Substitutions in a minibinder against a DUF2383 domain-containing protein

The target is a DUF2383 domain-containing protein from Cytophagales.

Target sequence: MQDNRNQLTIDKLHELIQTNEDSVKGYSDAAEHLKDGELSTIFYRLSQQRALFREELKDCVRHLGGNDIENTKMSHTLTRLWMDFKSGLNGSDTVKIIDDCKKADVGAVQSYEEVIKSNPPEYIREIILNQLNLIKGTQTQLEEFKKNPN

Starting binder: MSKYKTFYEVSEARRKLLRPYGRVLAARTESGGEPPTPEQQAVLDEMRAIMADFARLQRTGRDDQ

Co-folded model of the target and the binder:
Amino acid sequence: MQDNRNQLTIDKLHELIQTNEDSVKGYSDAAEHLKDGELSTIFYRLSQQRALFREELKDCVRHLGGNDIENTKMSHTLTRLWMDFKSGLNGSDTVKIIDDCKKADVGAVQSYEEVIKSNPPEYIREIILNQLNLIKGTQTQLEEFKKNPN
Amino acid sequence: MSKYKTFYEVSEARRKLLRPYGRVLAARTESGGEPPTPEQQAVLDEMRAIMADFARLQRTGRDDQ
């Protein structure tokens, strides 16, 4: 029973690893498109944050005795959203870019919430909740920037 | 009160602490009411500080100073 829970948790963590890899690429692309300025800096930091979360999740997988296989690609669902975003960057204003990133990132929030609902081991749950709270903070951070751009 | 002034500093601190933190959490889950050792308490306190600074630096979108 407990070993089956560990494998379920490992599978869910791999999903979150892919989710964060998609976000890394998406926020990096957004930051590069903007070139410089406060919003570009925010997007670079979000990309770095998601890369950190990806590595933390890989450590969680290793702790549970699983493999942290480096065959991750953008998931087909979130990959599609980020690819559509990238294709539209050249024609998008700042508000559109913010709203598109928030929309794509809702998928990350939902994925984290599904993993928490699967009731992973407590120490894994604490790490995932910590990451989720910061990801949810992105929605507020970007909305506030949209209202008060510098 | 804030210990880390830049995203780089807090991110590095978080990356280095994560495995010790996970080990402390796992050990405490198995412990039956024992208070944390001084070493365990230090890890818990440091992660709390890292989390507070990470959230603050994210909220502003800027390094301190």

Nothing here has been measured: all structures and effects on binding are a model's predictions.

1. T29N, in the binder's first helix, is predicted to leave binding about the same. T29 only grazes target E122, whereas asparagine rests against it. Elsewhere, binder R14 leaves target L52, and the backbone of binder G61 loses its hydrogen bond to target R45, so gains and losses may cancel. The starting binder remains the working design, on which the next mutant is built.

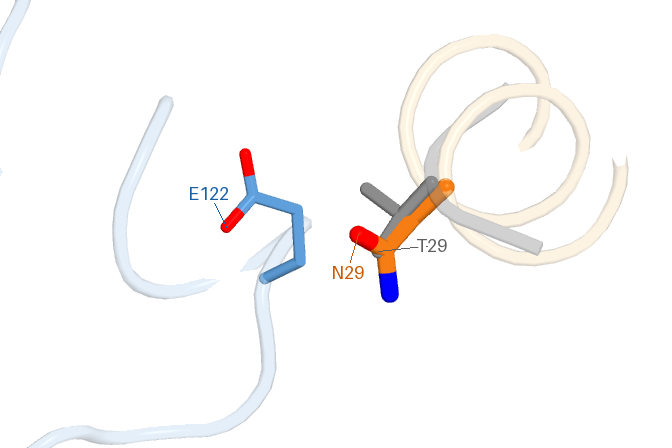
T29N beside target E122, with the old binder overlaid on the new pose (old side chain gray, new one orange, target residues blue). Only one of the repeated predictions is pictured each time, with dashes for its possible hydrogen bonds; the description keeps to bonds found in a majority of the models.

2. G22L, also in the first helix, is predicted to boost binding greatly. Glycine has no side chain and scarcely reaches target Y123. Leucine lies against target D59, C60 and I127, and binder L18 gains contact with D59. The new side chain probably fills a gap over a partly nonpolar surface. This mutant becomes the working design.

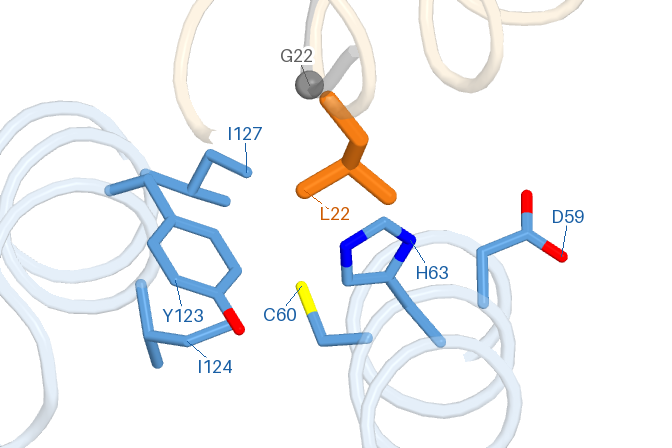
G22L with target D59, C60, H63, Y123, I124 and I127.

3. R14K, in the first helix, is predicted to weaken binding. Arginine lies along target L52 and E56, forms a salt bridge with E56 and hydrogen-bonds to target N130. Lysine keeps the salt bridge and the L52 contact but loses the rest. Positive charge alone thus seems insufficient, perhaps because lysine lacks the reach of arginine's broad guanidinium group. R14 is retained.

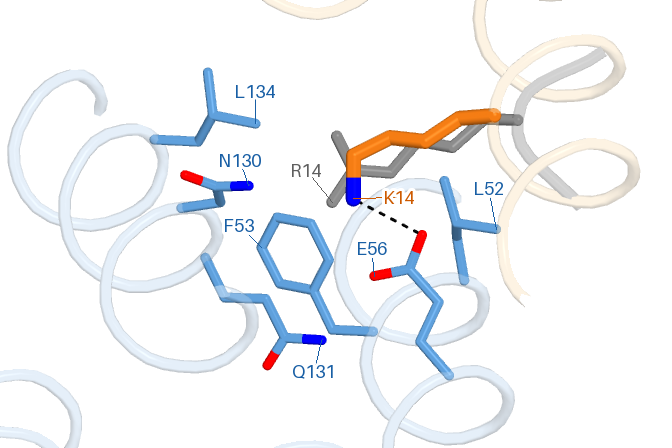
R14K with nearby target residues, including L52, E56 and N130.

4. F7L, early in the first helix, is predicted to diminish binding sharply. The phenyl ring rests on target R45 and Q49, while leucine only brushes R45. The backbone of binder Q58 also loses its hydrogen bond to target Q141. A flat ring probably covers the long side chains of R45 and Q49 better than a smaller, branched group. The working design keeps F7.

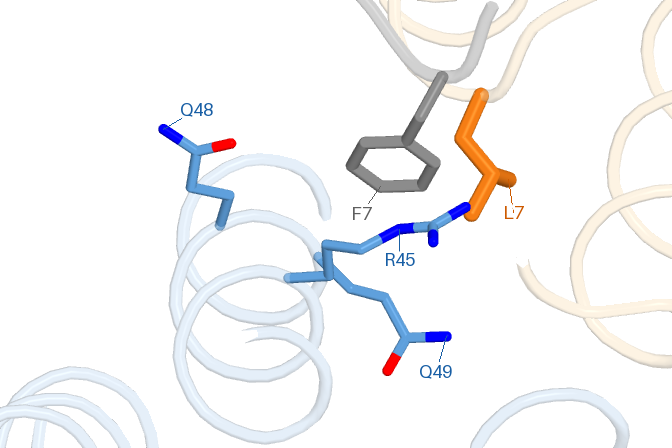
F7L with target R45, Q48 and Q49.

5. In the loop after the second helix, D63Y is predicted to weaken binding. Aspartate forms a salt bridge with target R45, whereas tyrosine simply leans against it. The lost charge pairing appears to outweigh both this contact and gains elsewhere, including a hydrogen bond from binder Y21 to target E126. The substitution is dropped.

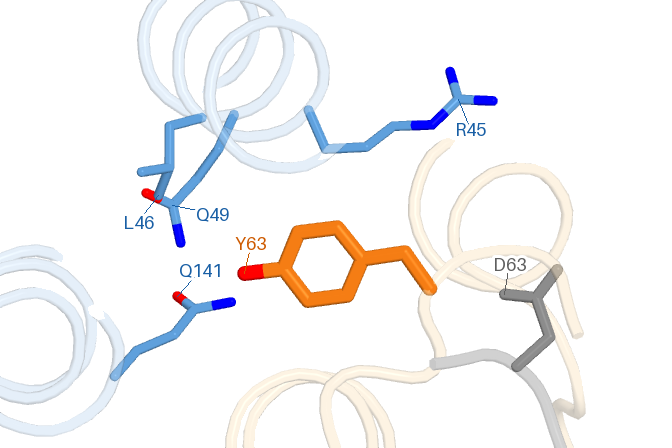
D63Y with target R45, L46, Q49 and Q141, the old binder overlaid on the new pose.

6. L25W, in the first helix, is predicted to diminish binding. Both side chains sit against target Y123, but the surrounding contacts shift. Binder Y21 gains target E126 and I127, binder L22 trades I127 for Y123, and binder A26 loses Y123. The bulky indole may disturb the fit of its neighbours. L25 stays.

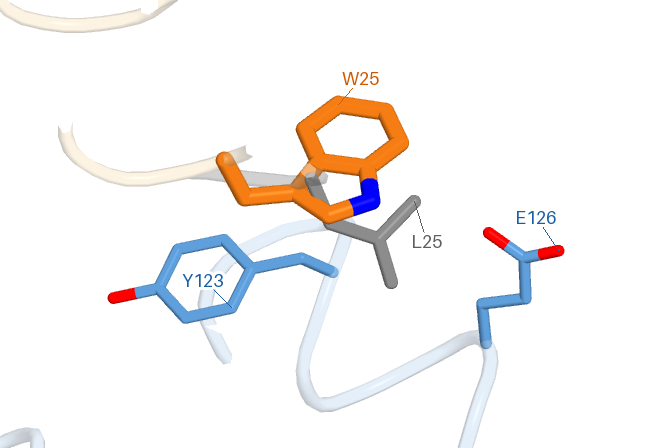
L25W with target Y123 and E126.

7. T29D is predicted to strengthen binding. In the working design, this first-helix threonine only skims target Y123. Aspartate contacts target E122 and Y123 and hydrogen-bonds to the Y123 backbone, while binder R28 gains a salt bridge with target E126. Because asparagine also reaches E122 without benefit, these polar bonds are the likelier cause. D29 is carried forward alongside L22.

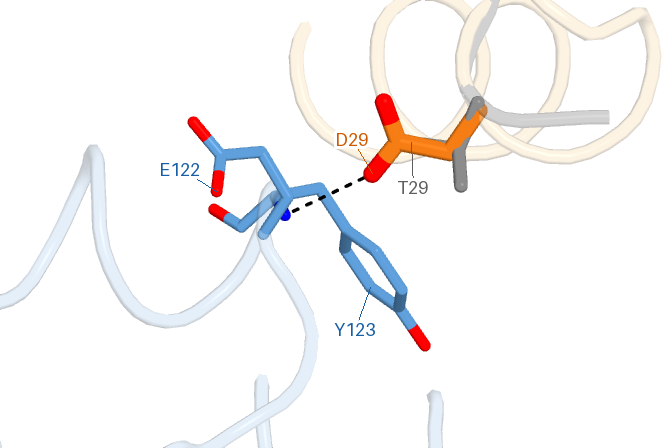
T29D with target E122 and Y123.

8. R14N is predicted to weaken binding severely. Asparagine still touches target L52 from the first helix, but a hydrogen bond replaces the salt bridge to target E56, and the bond to target N130 disappears. Together with the lysine mutant, this suggests that the position needs both charge and reach. The working design is unchanged.

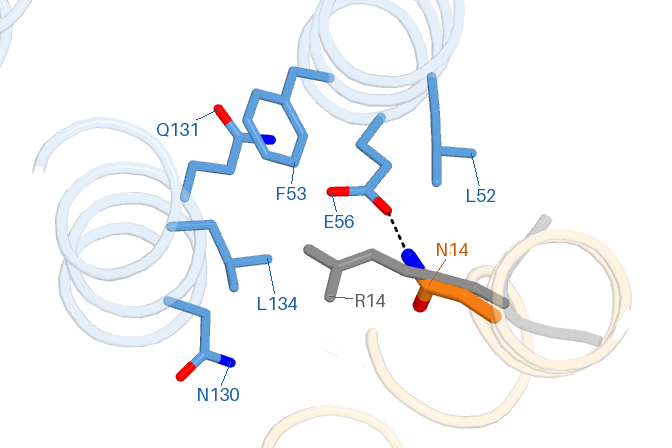
R14N among target residues including L52, E56 and N130.

9. In the second helix, F54N is predicted to diminish binding greatly. Phenylalanine spans target Q49, L52 and L134, of which asparagine retains only L134. Binder F7 also loses contact with Q49. A small polar side chain is probably a poor cover for the two target leucines. F54 is kept.

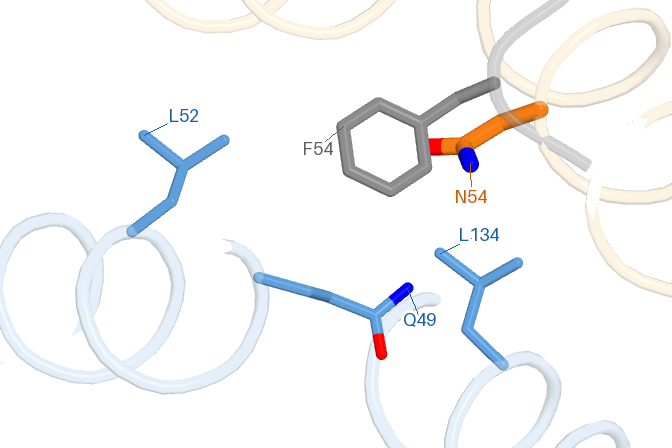
F54N with target Q49, L52 and L134.

10. A55R, at the next position in that helix, is predicted to weaken binding substantially. Alanine and arginine each make only glancing contact with target L134, and the rest of the interface is unaltered. The contacts do not explain this result. The mutant is set aside.

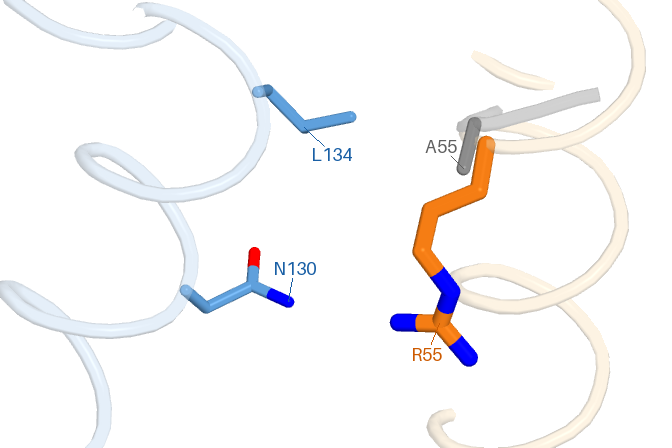
A55R with target N130 and L134.

11. With L18V, in the first helix, predicted binding is essentially unchanged. Leucine lies against target E56 and D59, and the shorter valine reaches only E56. Binder D29 also loses contact with target E122. Neither lost contact seems to contribute much, and the working design keeps leucine.

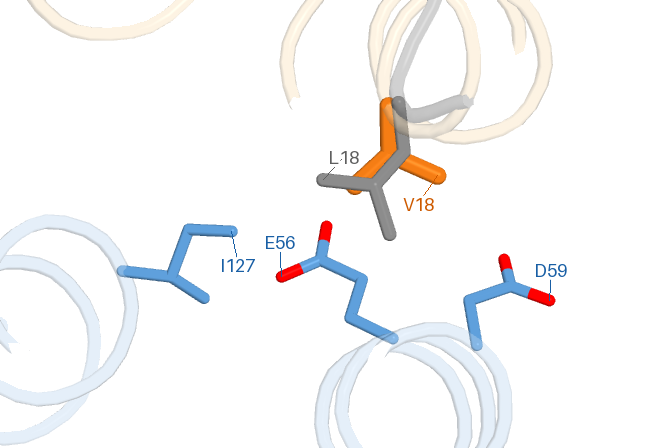
L18V with target E56, D59 and I127.

12. The first-helix substitution R15I is predicted to diminish binding. Arginine touches target L52, and isoleucine adds target E55 and E56. However, binder L25 loses target E126, and binder D29 no longer rests on target E122 and Y123. These losses, or the removal of a positive charge near acidic residues, may outweigh the local gain. R15 remains.

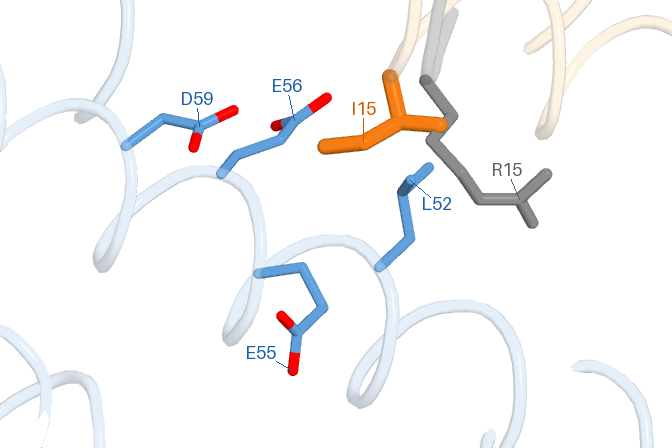
R15I with target L52, E55, E56 and D59.

13. Q58F, in the second helix, is predicted to weaken binding. The glutamine side chain hydrogen-bonds to target Q49, T138 and the backbone of L134. Phenylalanine cannot make these bonds and instead settles against target R45, L46 and Q49, although its backbone still bonds to target Q141. This site appears to suit an amide better than a ring. Q58 is retained.

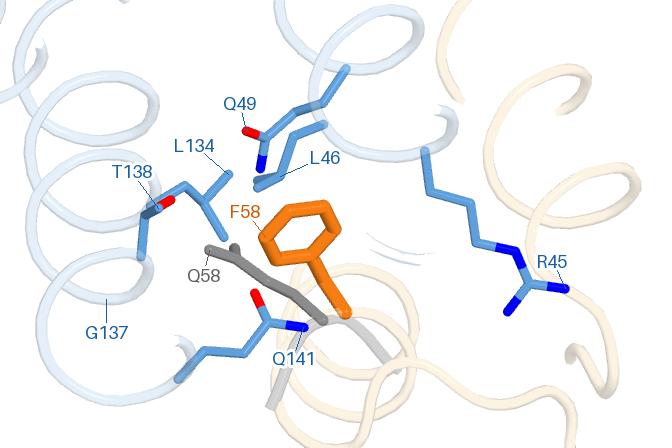
Q58F with target R45, L46, Q49, L134, G137, T138 and Q141.

14. A26L, in the first helix, is predicted to diminish binding sharply. Alanine and leucine both contact target Y123, but in the mutant binder L22 loses its own contact with that ring. Crowding by the larger side chain is plausible, though the contacts alone hardly account for so large an effect. Alanine stays.

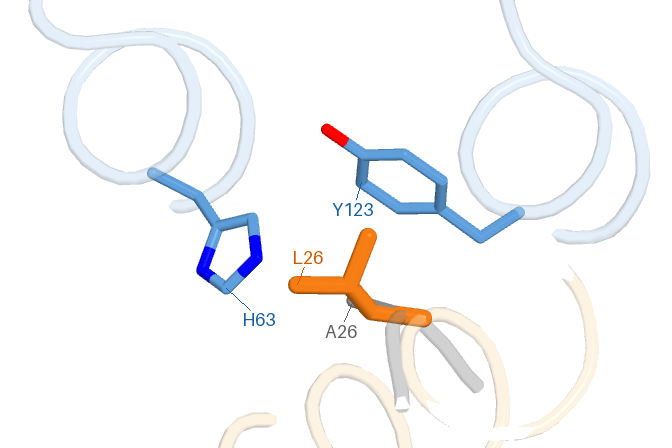
A26L with target H63 and Y123.

15. The loop substitution D63E is predicted to weaken binding. Despite carrying the same charge, glutamate loses the salt bridge to target R45 and finds no lasting partner. Binder Q58 also loses its hydrogen bonds to target L134 and T138. Taken with the tyrosine mutant, this suggests that both the charge and its placement matter. The working design keeps D63.

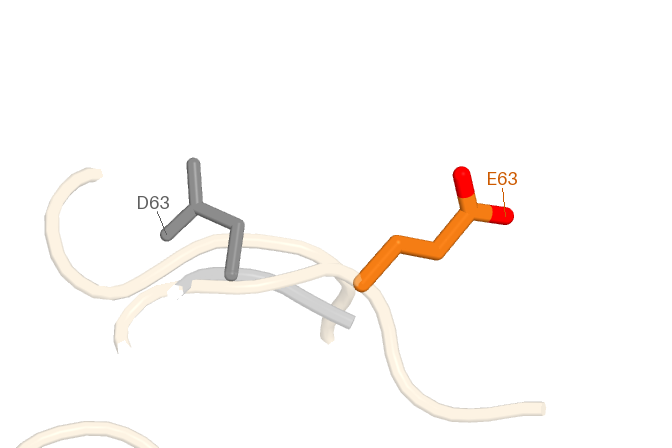
D63E, with the old binder overlaid on the new pose and no target residue near enough to draw.

16. L18F is predicted to boost binding. The ring keeps this first-helix position's contacts with target E56 and D59 and extends to target C60 and I127. Binder L25 also gains I127, while binder R14 lies less closely along E56 and binder D29 leaves target E122. Phenylalanine probably covers nonpolar surface that leucine and valine cover less well. F18 joins the working design.

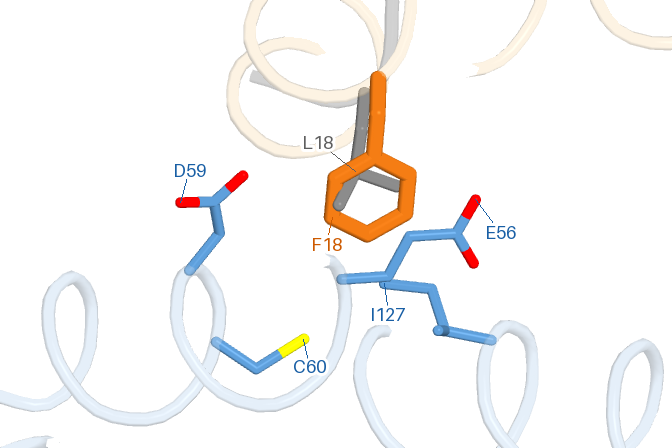
L18F with target E56, D59, C60 and I127.

17. P20E, in the first helix, is predicted to make no clear difference to binding. Neither residue has a persistent contact with the target. Binder Q58 loses its hydrogen bonds to target Q49, L134 and T138 at no evident cost, which cautions against attributing the Q58F and D63E outcomes to those bonds alone. The substitution is not adopted.

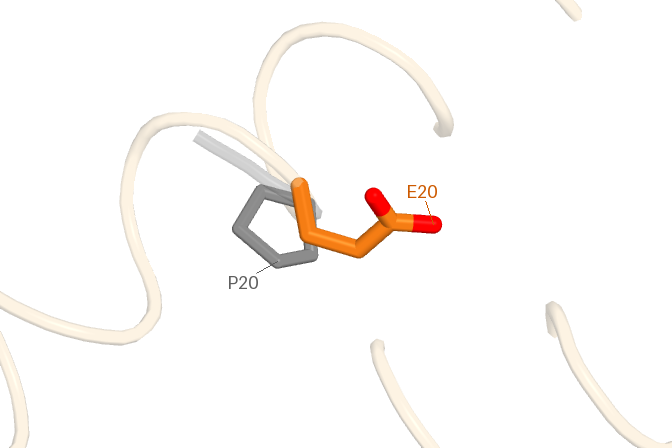
P20E, with no target residue near enough to draw.

The best design overall combines L18F, G22L and T29D. It is predicted to bind far more strongly than the starting binder, and its interface is modelled with confidence.

Final binder: MSKYKTFYEVSEARRKLFRPYLRVLAARDESGGEPPTPEQQAVLDEMRAIMADFARLQRTGRDDQ

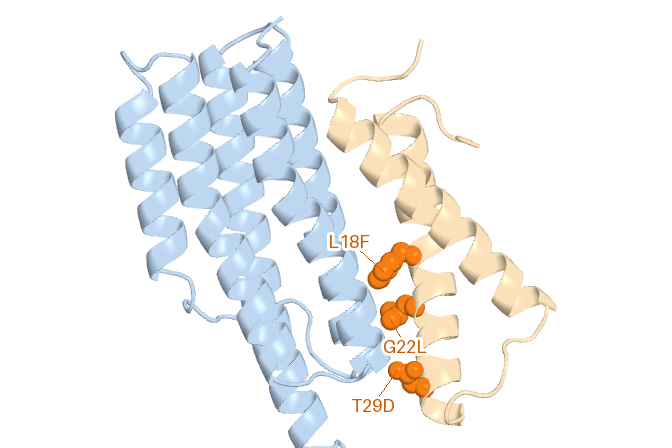
The final complex, with the target pale blue, the binder pale orange and the side chains that differ from the start as orange spheres.

Against this target, the predictions favor a binder that covers the patch around target C60, Y123 and I127 with well-fitted nonpolar side chains: phenylalanine at binder position 18, leucine at 22 and 25, and a small alanine at 26. They also favor aromatic rings at binder position 7, against target R45 and Q49, and at 54, across target Q49, L52 and L134.

The preferred polar residues are specific. Binder R14 links target E56 and N130, binder D29 bonds to the backbone of target Y123, and binder D63 pairs with target R45. Arginine at binder position 15 and glutamine at 58 fare better than the nonpolar replacements tried.

The predictions disfavor added bulk at binder positions 25 and 26, arginine at 55, and smaller side chains in place of the rings at 7 and 54. Even substitutions that preserve charge, such as R14K and D63E, are predicted to weaken binding, so side-chain length and shape appear to matter alongside charge.